The target is a bacterial heavy-metal-associated (HMA) domain. Its site centres on a pair of cysteines where a loop enters a helix.

Target sequence: METKFTVPEISCGHCKETIESTVGSIVSVESVTVDIDQKLVDVKSTNDLDLSLVSEMLDEQGYTVVESS

Starting nanobody: QVQLVESGGGMVQPGGSLRLSCAASGFTDDDYYDSWVRRAPGKGPEWVSDINWDGTKIWYADSVKGRFTISRDNAKNTLYLQMNSLKPEDTALYYCARINPEHGPRYDHWGQGTQVTVSS

Here is the predicted structure of the unmutated complex.
């Protein structure tokens, strides 16, 4: 299962590392890839990703989840 | 008043080296991250590298790994970018910028930039 979303606040390697660690802590998540310049997050997981949970976890760190179309 | 001032840019031939400096002044030192960001002609900003305030964590864009080295000298309040094996695609205006994580994950302050031109 692959889920993509945008986080406008992504700006640097520290941002990428924080997002990868936060989202990667979810048990069903197999990998997290962040494109800093495009501000895109790509999550591969064993089942459907709970995007509400991800949004909540990232919002606590100051990151806004925007679903990509 | 807070300032970030870049210097060290110039013209070099491909394969050459330059060392950029970023002098910080007026900041109250807390937990922060400093970055080099570059903007090529007609393009948006491209993140290059960042380093945390005590230099214990460092990140590089894939396009510069192995060629560029970020460092800092906190006694001089100065950030550096050593650029080796320069290529024409490294041509850009190079900015230093600072993130204070207490203010969120975006850059609080930017320098004015220093021009790097790599051309034969």
């Amino acid at each position: 299962m692959e889920t993509k979303f945008t986080v406008p606040e992504i700006s640097c390697g520290h941002c990428k590392e924080t997002i990868e660690s936060t989202v990667g802590s979810i048990v069903s998540v197999e990998s997290v890839t962040v494109d800093i310049d495009q501000k895109l997050v790509d999550v591969k997981s064993t089942n459907d990703l709970d995007l509400s949970l991800v949004s909540e976890m990232l919002d606590e760190q100051g990151y806004t989840v925007v679903e990509s179309s | 008043q807070v300032q970030l001032v870049e210097s060290g840019g110039g013209m070099v031939q491909p394969g050459g080296s330059l060392r950029l400096s970023c002098a910080a002044s007026g900041f109250t030192d807390d937990d922060y991250y400093d970055s080099w960001v570059r903007r090529a002609p007609g393009k948006g900003p491209e993140w290059v590298s960042d380093i945390n305030w005590d230099g214990t964590k460092i990140w590089y864009a894939d396009s510069v790994k192995g060629r560029f080295t970020i460092s800092r000298d906190n006694a001089k309040n100065t950030l550096y970018l050593q650029m080796n094996s320069l290529k024409p695609e490294d041509t850009a205006l190079y900015y230093c910028a600072r993130i204070n994580p207490e203010h969120g994950p975006r850059y609080d302050h930017w320098g004015q930039g220093t021009q790097v031109t790599v051309s034969s």

Numbering runs sequentially along each chain, without an antibody scheme. All structures and outcomes here are computed predictions, plausible but untested by experiment.

Initially, the binder's W47, D50 and I99 surround target C12, with D50 hydrogen-bonding to the backbone of target G13 and H14. Binder Y33 and W59 rest against target H14, while CDR3 reaches target S11 and G62.

Does combining E102→R, H103→R and P105→R make a better, worse or equivalent binder? Worse, by prediction, than the starting design, our first template. Of these CDR3 residues, only P105 has steady contacts, with target E9, S11, G62 and Y63. The variant cannot be placed reliably, so no single arginine takes the blame.

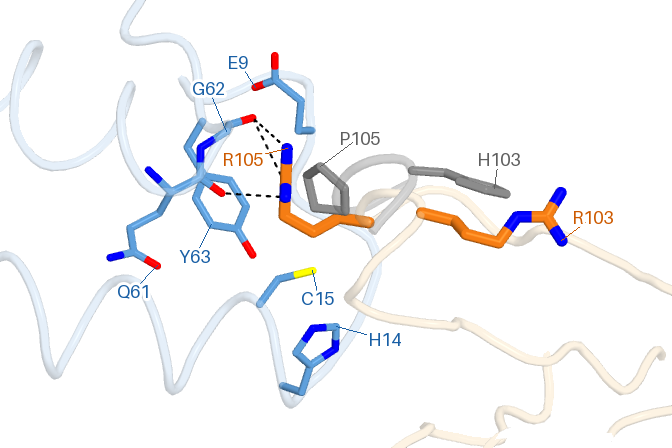
P105→R and H103→R near target E9, G62 and Y63, with old side chains gray, new ones orange and target residues blue. Throughout, dashed lines are the polar contacts of just the one model drawn; the text goes by what most predictions agree on, which may be fewer bonds.

Is the variant with D50→T, P105→N and Y107→T stronger than the template? No, it is predicted to be weaker. All the replaced residues make hydrogen bonds, D50 to target G13 and H14, the others to target S11. Disturbing them together may explain why no convincing complex emerges.

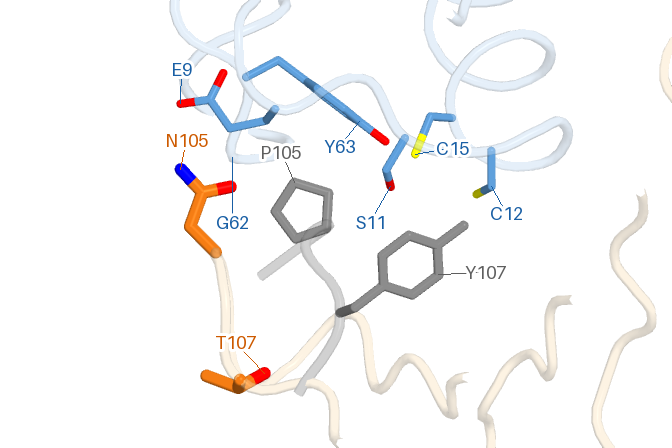
P105→N and Y107→T, overlaid on the earlier pose, near target S11, G62 and Y63.

Do H103→G and R106→N hurt binding? Yes, predicted binding suffers. In CDR3, H103 has no regular partner and R106 only grazes target S11, yet the variant's placement becomes uncertain. The contacts do not explain this.

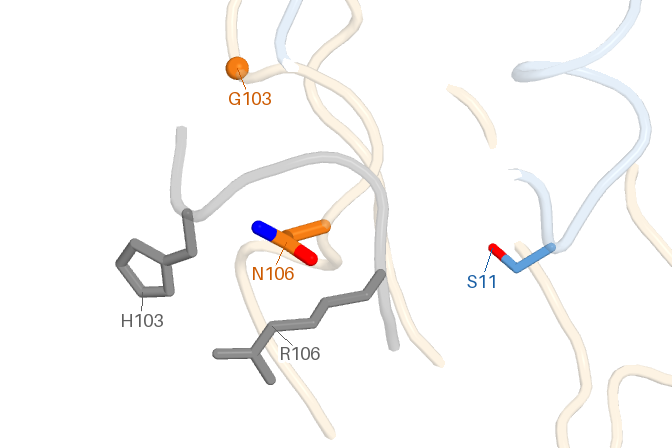
R106→N and H103→G beside target S11.

How do P105→S and Y107→D compare: better, worse or equivalent? Computed binding is worse, with no dependable pose. Small polar side chains replace rings that lie against target Y63 and S11, respectively, plausibly costing packing.

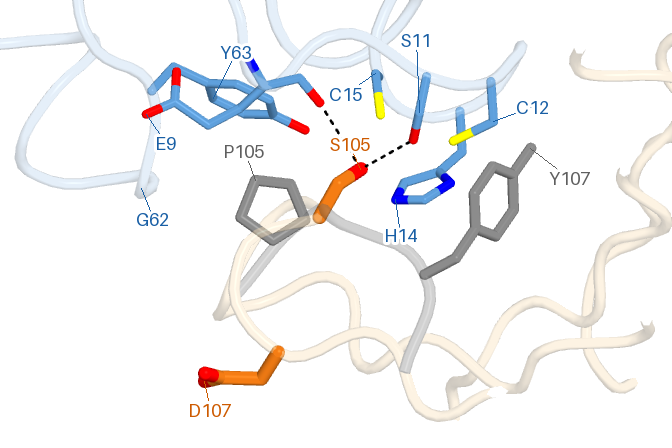
P105→S and Y107→D near target E9, S11 and Y63.

Do Y33→N and Y107→D give a stronger binder? No, a weaker one is expected. The tyrosines cover target H14 and S11, which shorter replacements may fail to do, although the new geometry is unresolved.

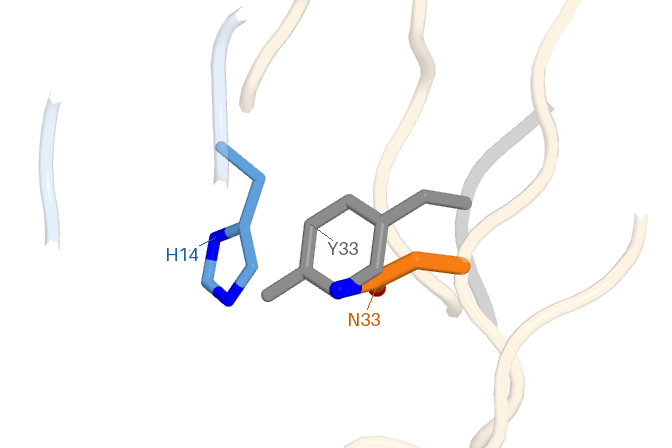
Y33→N beside target H14.

Is binding harmed by W59→Q and P105→H? Yes, in the prediction. The broad ring of binder W59 spans G13, H14 and E17 on the target helix. Glutamine offers less surface, but with the proline also gone and no trustworthy pose, the cause stays open.

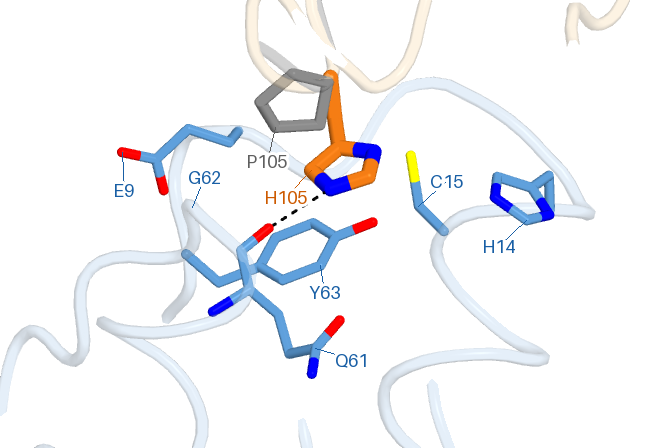
P105→H near target E9, G62 and Y63.

Take Y33→T and W59→Y: better, worse or equivalent? Worse, as modelled, and without a clear placement. Both substitutions shrink side chains touching target H14, suggesting that this histidine benefits from generous aromatic cover.

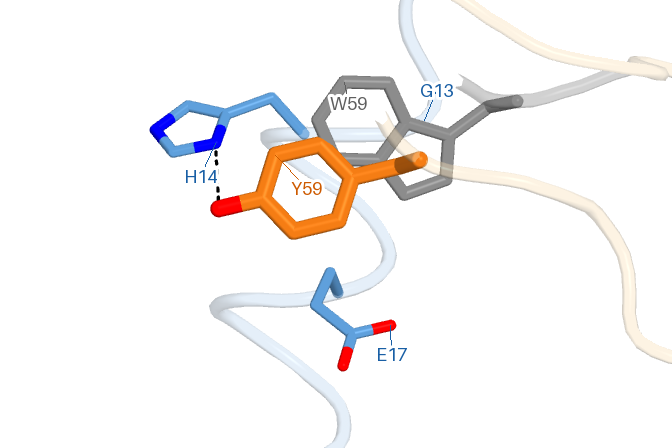
W59→Y beside target G13, H14 and E17.

Is the variant with D50→W and P105→R stronger? No, it is predicted to be far weaker, and its pose is unreliable. Aspartate suits the exposed backbone amides at the start of the target helix, around G13 and H14. Bulky tryptophan cannot accept those hydrogen bonds, though this trial does not isolate its effect.

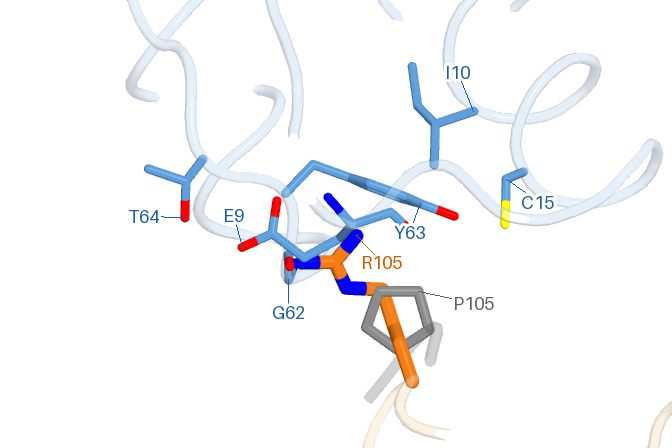
P105→R, overlaid on the earlier pose, near target E9, G62, Y63 and T64.

Do S35→I and I99→K hurt binding? No, they are predicted to help, and both enter the template. Where serine merely brushes target C12, I35 packs against it. Binder position 99 turns from that cysteine to target H14, which the lysine touches and hydrogen-bonds. Binder Y107 shifts onto target C12, and both it and P105 lose their bonds to target S11. The pair may work by keeping the cysteine in nonpolar company while adding a polar contact.

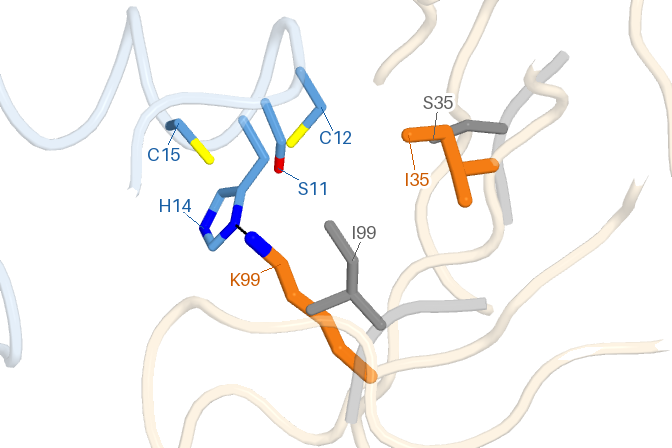
I99→K and S35→I near target S11, C12 and H14.

Are Y33→L and I35→T together better, worse or equivalent? Worse, by prediction. Leucine still touches target H14 but cannot make the hydrogen bond that tyrosine now provides, and the smaller, more polar threonine loses hold of target C12. Binder K99 also loses its bond to target H14. Gains elsewhere, including a bond from binder W59 to target E17, apparently fall short.

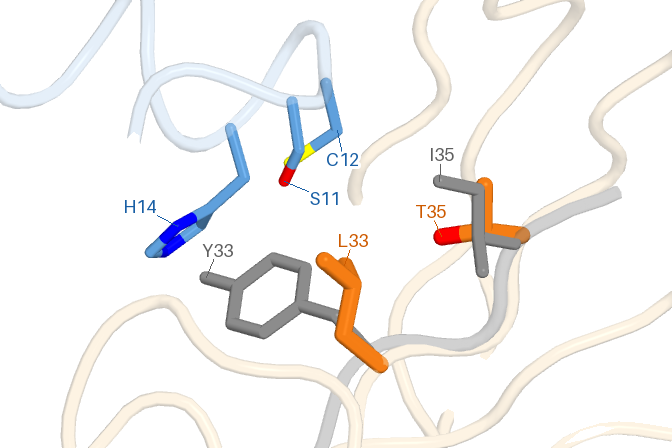
Y33→L and I35→T near target S11, C12 and H14.

Do D50→S and K99→S make a stronger binder? No, computed binding is far weaker, with no credible complex. Serines are probably too short to reproduce the aspartate's bonds to the target G13–H14 backbone or the lysine's reach to that histidine.

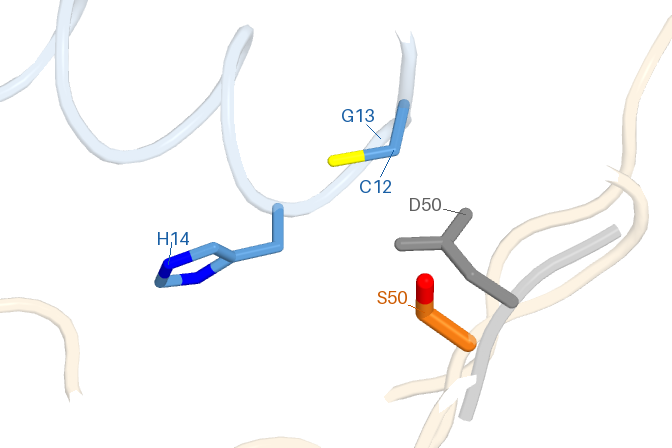
D50→S beside target C12, G13 and H14.

Does binding suffer with K57→R and I58→K? No, it is expected to improve, and the template takes both. In CDR2, K57 only skims target E17, whereas arginine's longer reach and broad charged tip allow a salt bridge. Position 58 makes no lasting contact either way, so the bridge is the likelier explanation, though it is not tested alone.

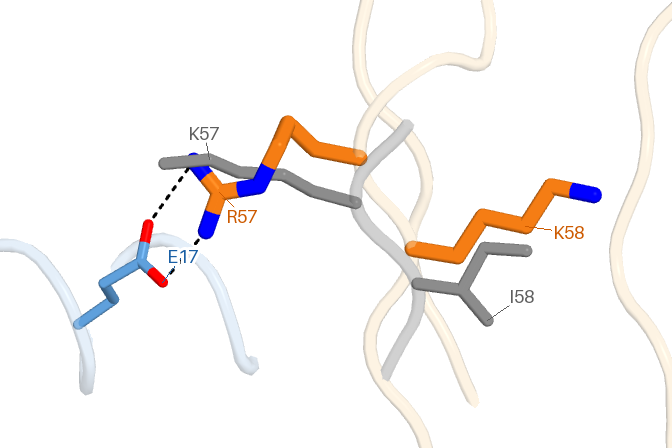
K57→R and I58→K with target E17.

Consider R57→E with P105→S: better, worse or equivalent? Far worse, as modelled. The salt bridge gives way to a negative charge beside target E17, which presumably repels it. Serine also gives up proline's packing against target E9, G62 and Y63.

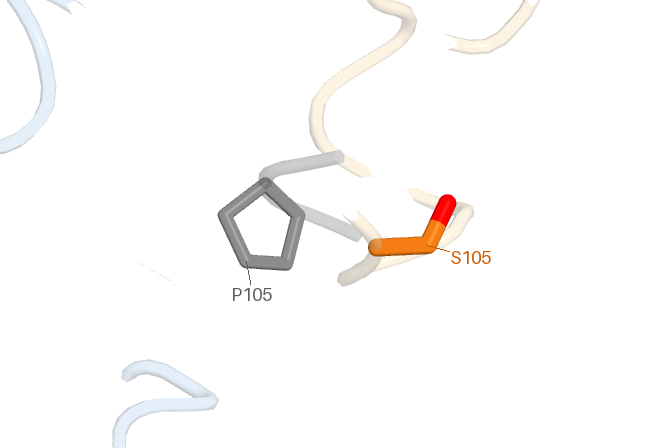
P105→S, with the old binder overlaid on the new pose and no target residue near enough to draw.

Is the variant with N100→V, P105→R and R106→N stronger than the template? Yes, it is predicted to be far stronger, and becomes the template. R105 keeps contact with target G62, forms a salt bridge and a backbone hydrogen bond with target D59, and bonds to target T64. N106 surrenders arginine's salt bridge to target E9, but lies against target E9, G62 and Y63 and bonds to the backbone of target Q61 and G62. Position 100 remains without a steady partner, while binder K99 gains bonds to target E9 and S11.

Both P105→R and R106→N appear in earlier losing combinations, so their value may depend on each other or on the surrounding residues.

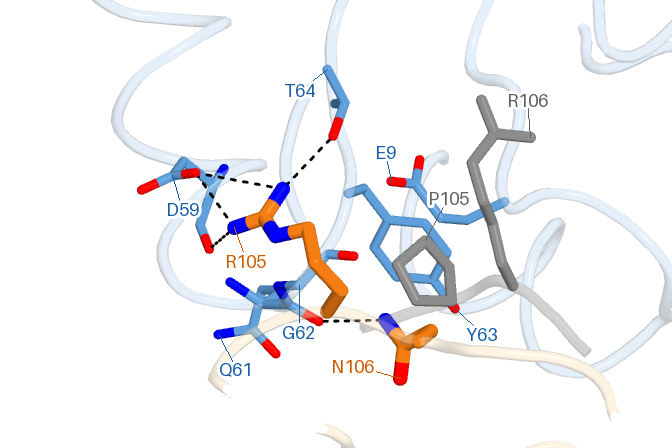
P105→R and R106→N near target E9, D59, G62 and T64, with the old binder overlaid on the new pose.

Do R57→K and D108→G hurt binding? Yes, predicted binding falls sharply. Lysine keeps the positive charge yet loses the bridge to target E17, echoing its earlier faint contact. Glycine removes the aspartate's hydrogen bond to target S11 and may loosen CDR3, where R105 and N106 also shed contacts.

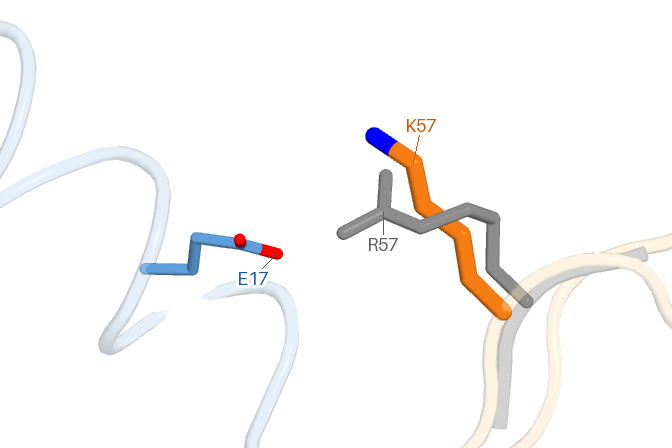
R57→K beside target E17.

What of I35→W and G104→H: better, worse or equivalent? Computed binding is far worse. Tryptophan extends isoleucine's contact with target C12 to S11, and histidine bonds to target D59, which glycine hardly reaches. However, binder Y33 loses its bond to target H14, K99 its packing on target C12, and R105 its bond to the target D59 backbone. The added bulk may displace better interactions than it supplies.

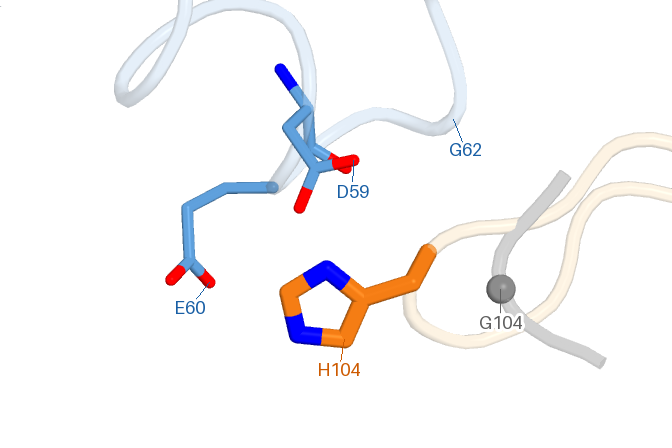
G104→H near target D59, E60 and G62.

Do Y33→F, D50→A and K99→S yield a stronger binder? No, a far weaker one is predicted, with no reliable pose. They remove the hydroxyl facing target H14, the carboxylate holding the target G13–H14 backbone, and the lysine reaching target E9, S11, C12 and C15. Together, these losses probably dismantle the central hydrogen-bond network.

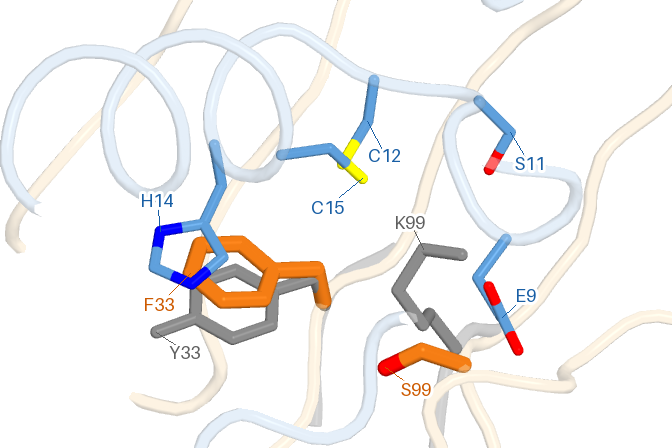
K99→S and Y33→F, overlaid on the earlier pose, near target E9, S11, C12 and H14.

The best design overall carries S35→I, K57→R, I58→K, I99→K, N100→V, P105→R and R106→N. Its interface is modelled with confidence, and its predicted binding is far better than the starting nanobody's.

Final sequence: QVQLVESGGGMVQPGGSLRLSCAASGFTDDDYYDIWVRRAPGKGPEWVSDINWDGTRKWYADSVKGRFTISRDNAKNTLYLQMNSLKPEDTALYYCARKVPEHGRNYDHWGQGTQVTVSS

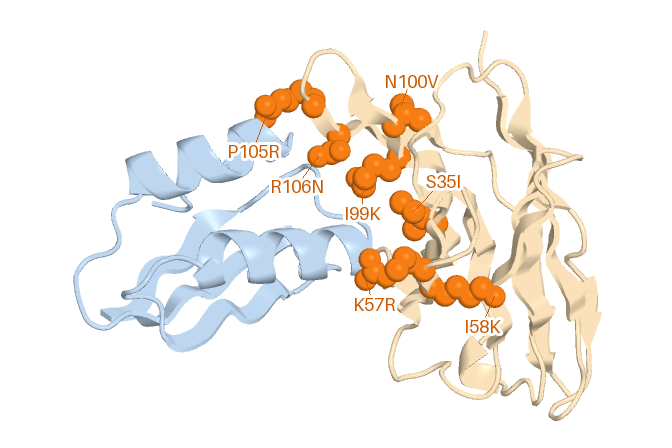
The final complex, with the target pale blue, the binder pale orange and substituted side chains as orange spheres.

What, then, does this target want? At the centre, the predictions favor enclosing target C12 with binder W47 and a moderately sized hydrophobe, I35, while D50 accepts hydrogen bonds from the start of the target helix. They favor aromatic Y33 and W59 against target H14, and a long K99 and an acidic D108 bonding to target S11. At the edges, they favor arginines at binder positions 57 and 105 for target E17 and D59, with N106 holding the backbone around target G62.

Because the substitutions come in groups, each preference is an inference. Taken together, the predictions argue against shrinking the binder's central aromatics, replacing D50, cutting K99 down to serine, facing target E17 with an acid, or adding bulk at binder positions 35 and 104 together.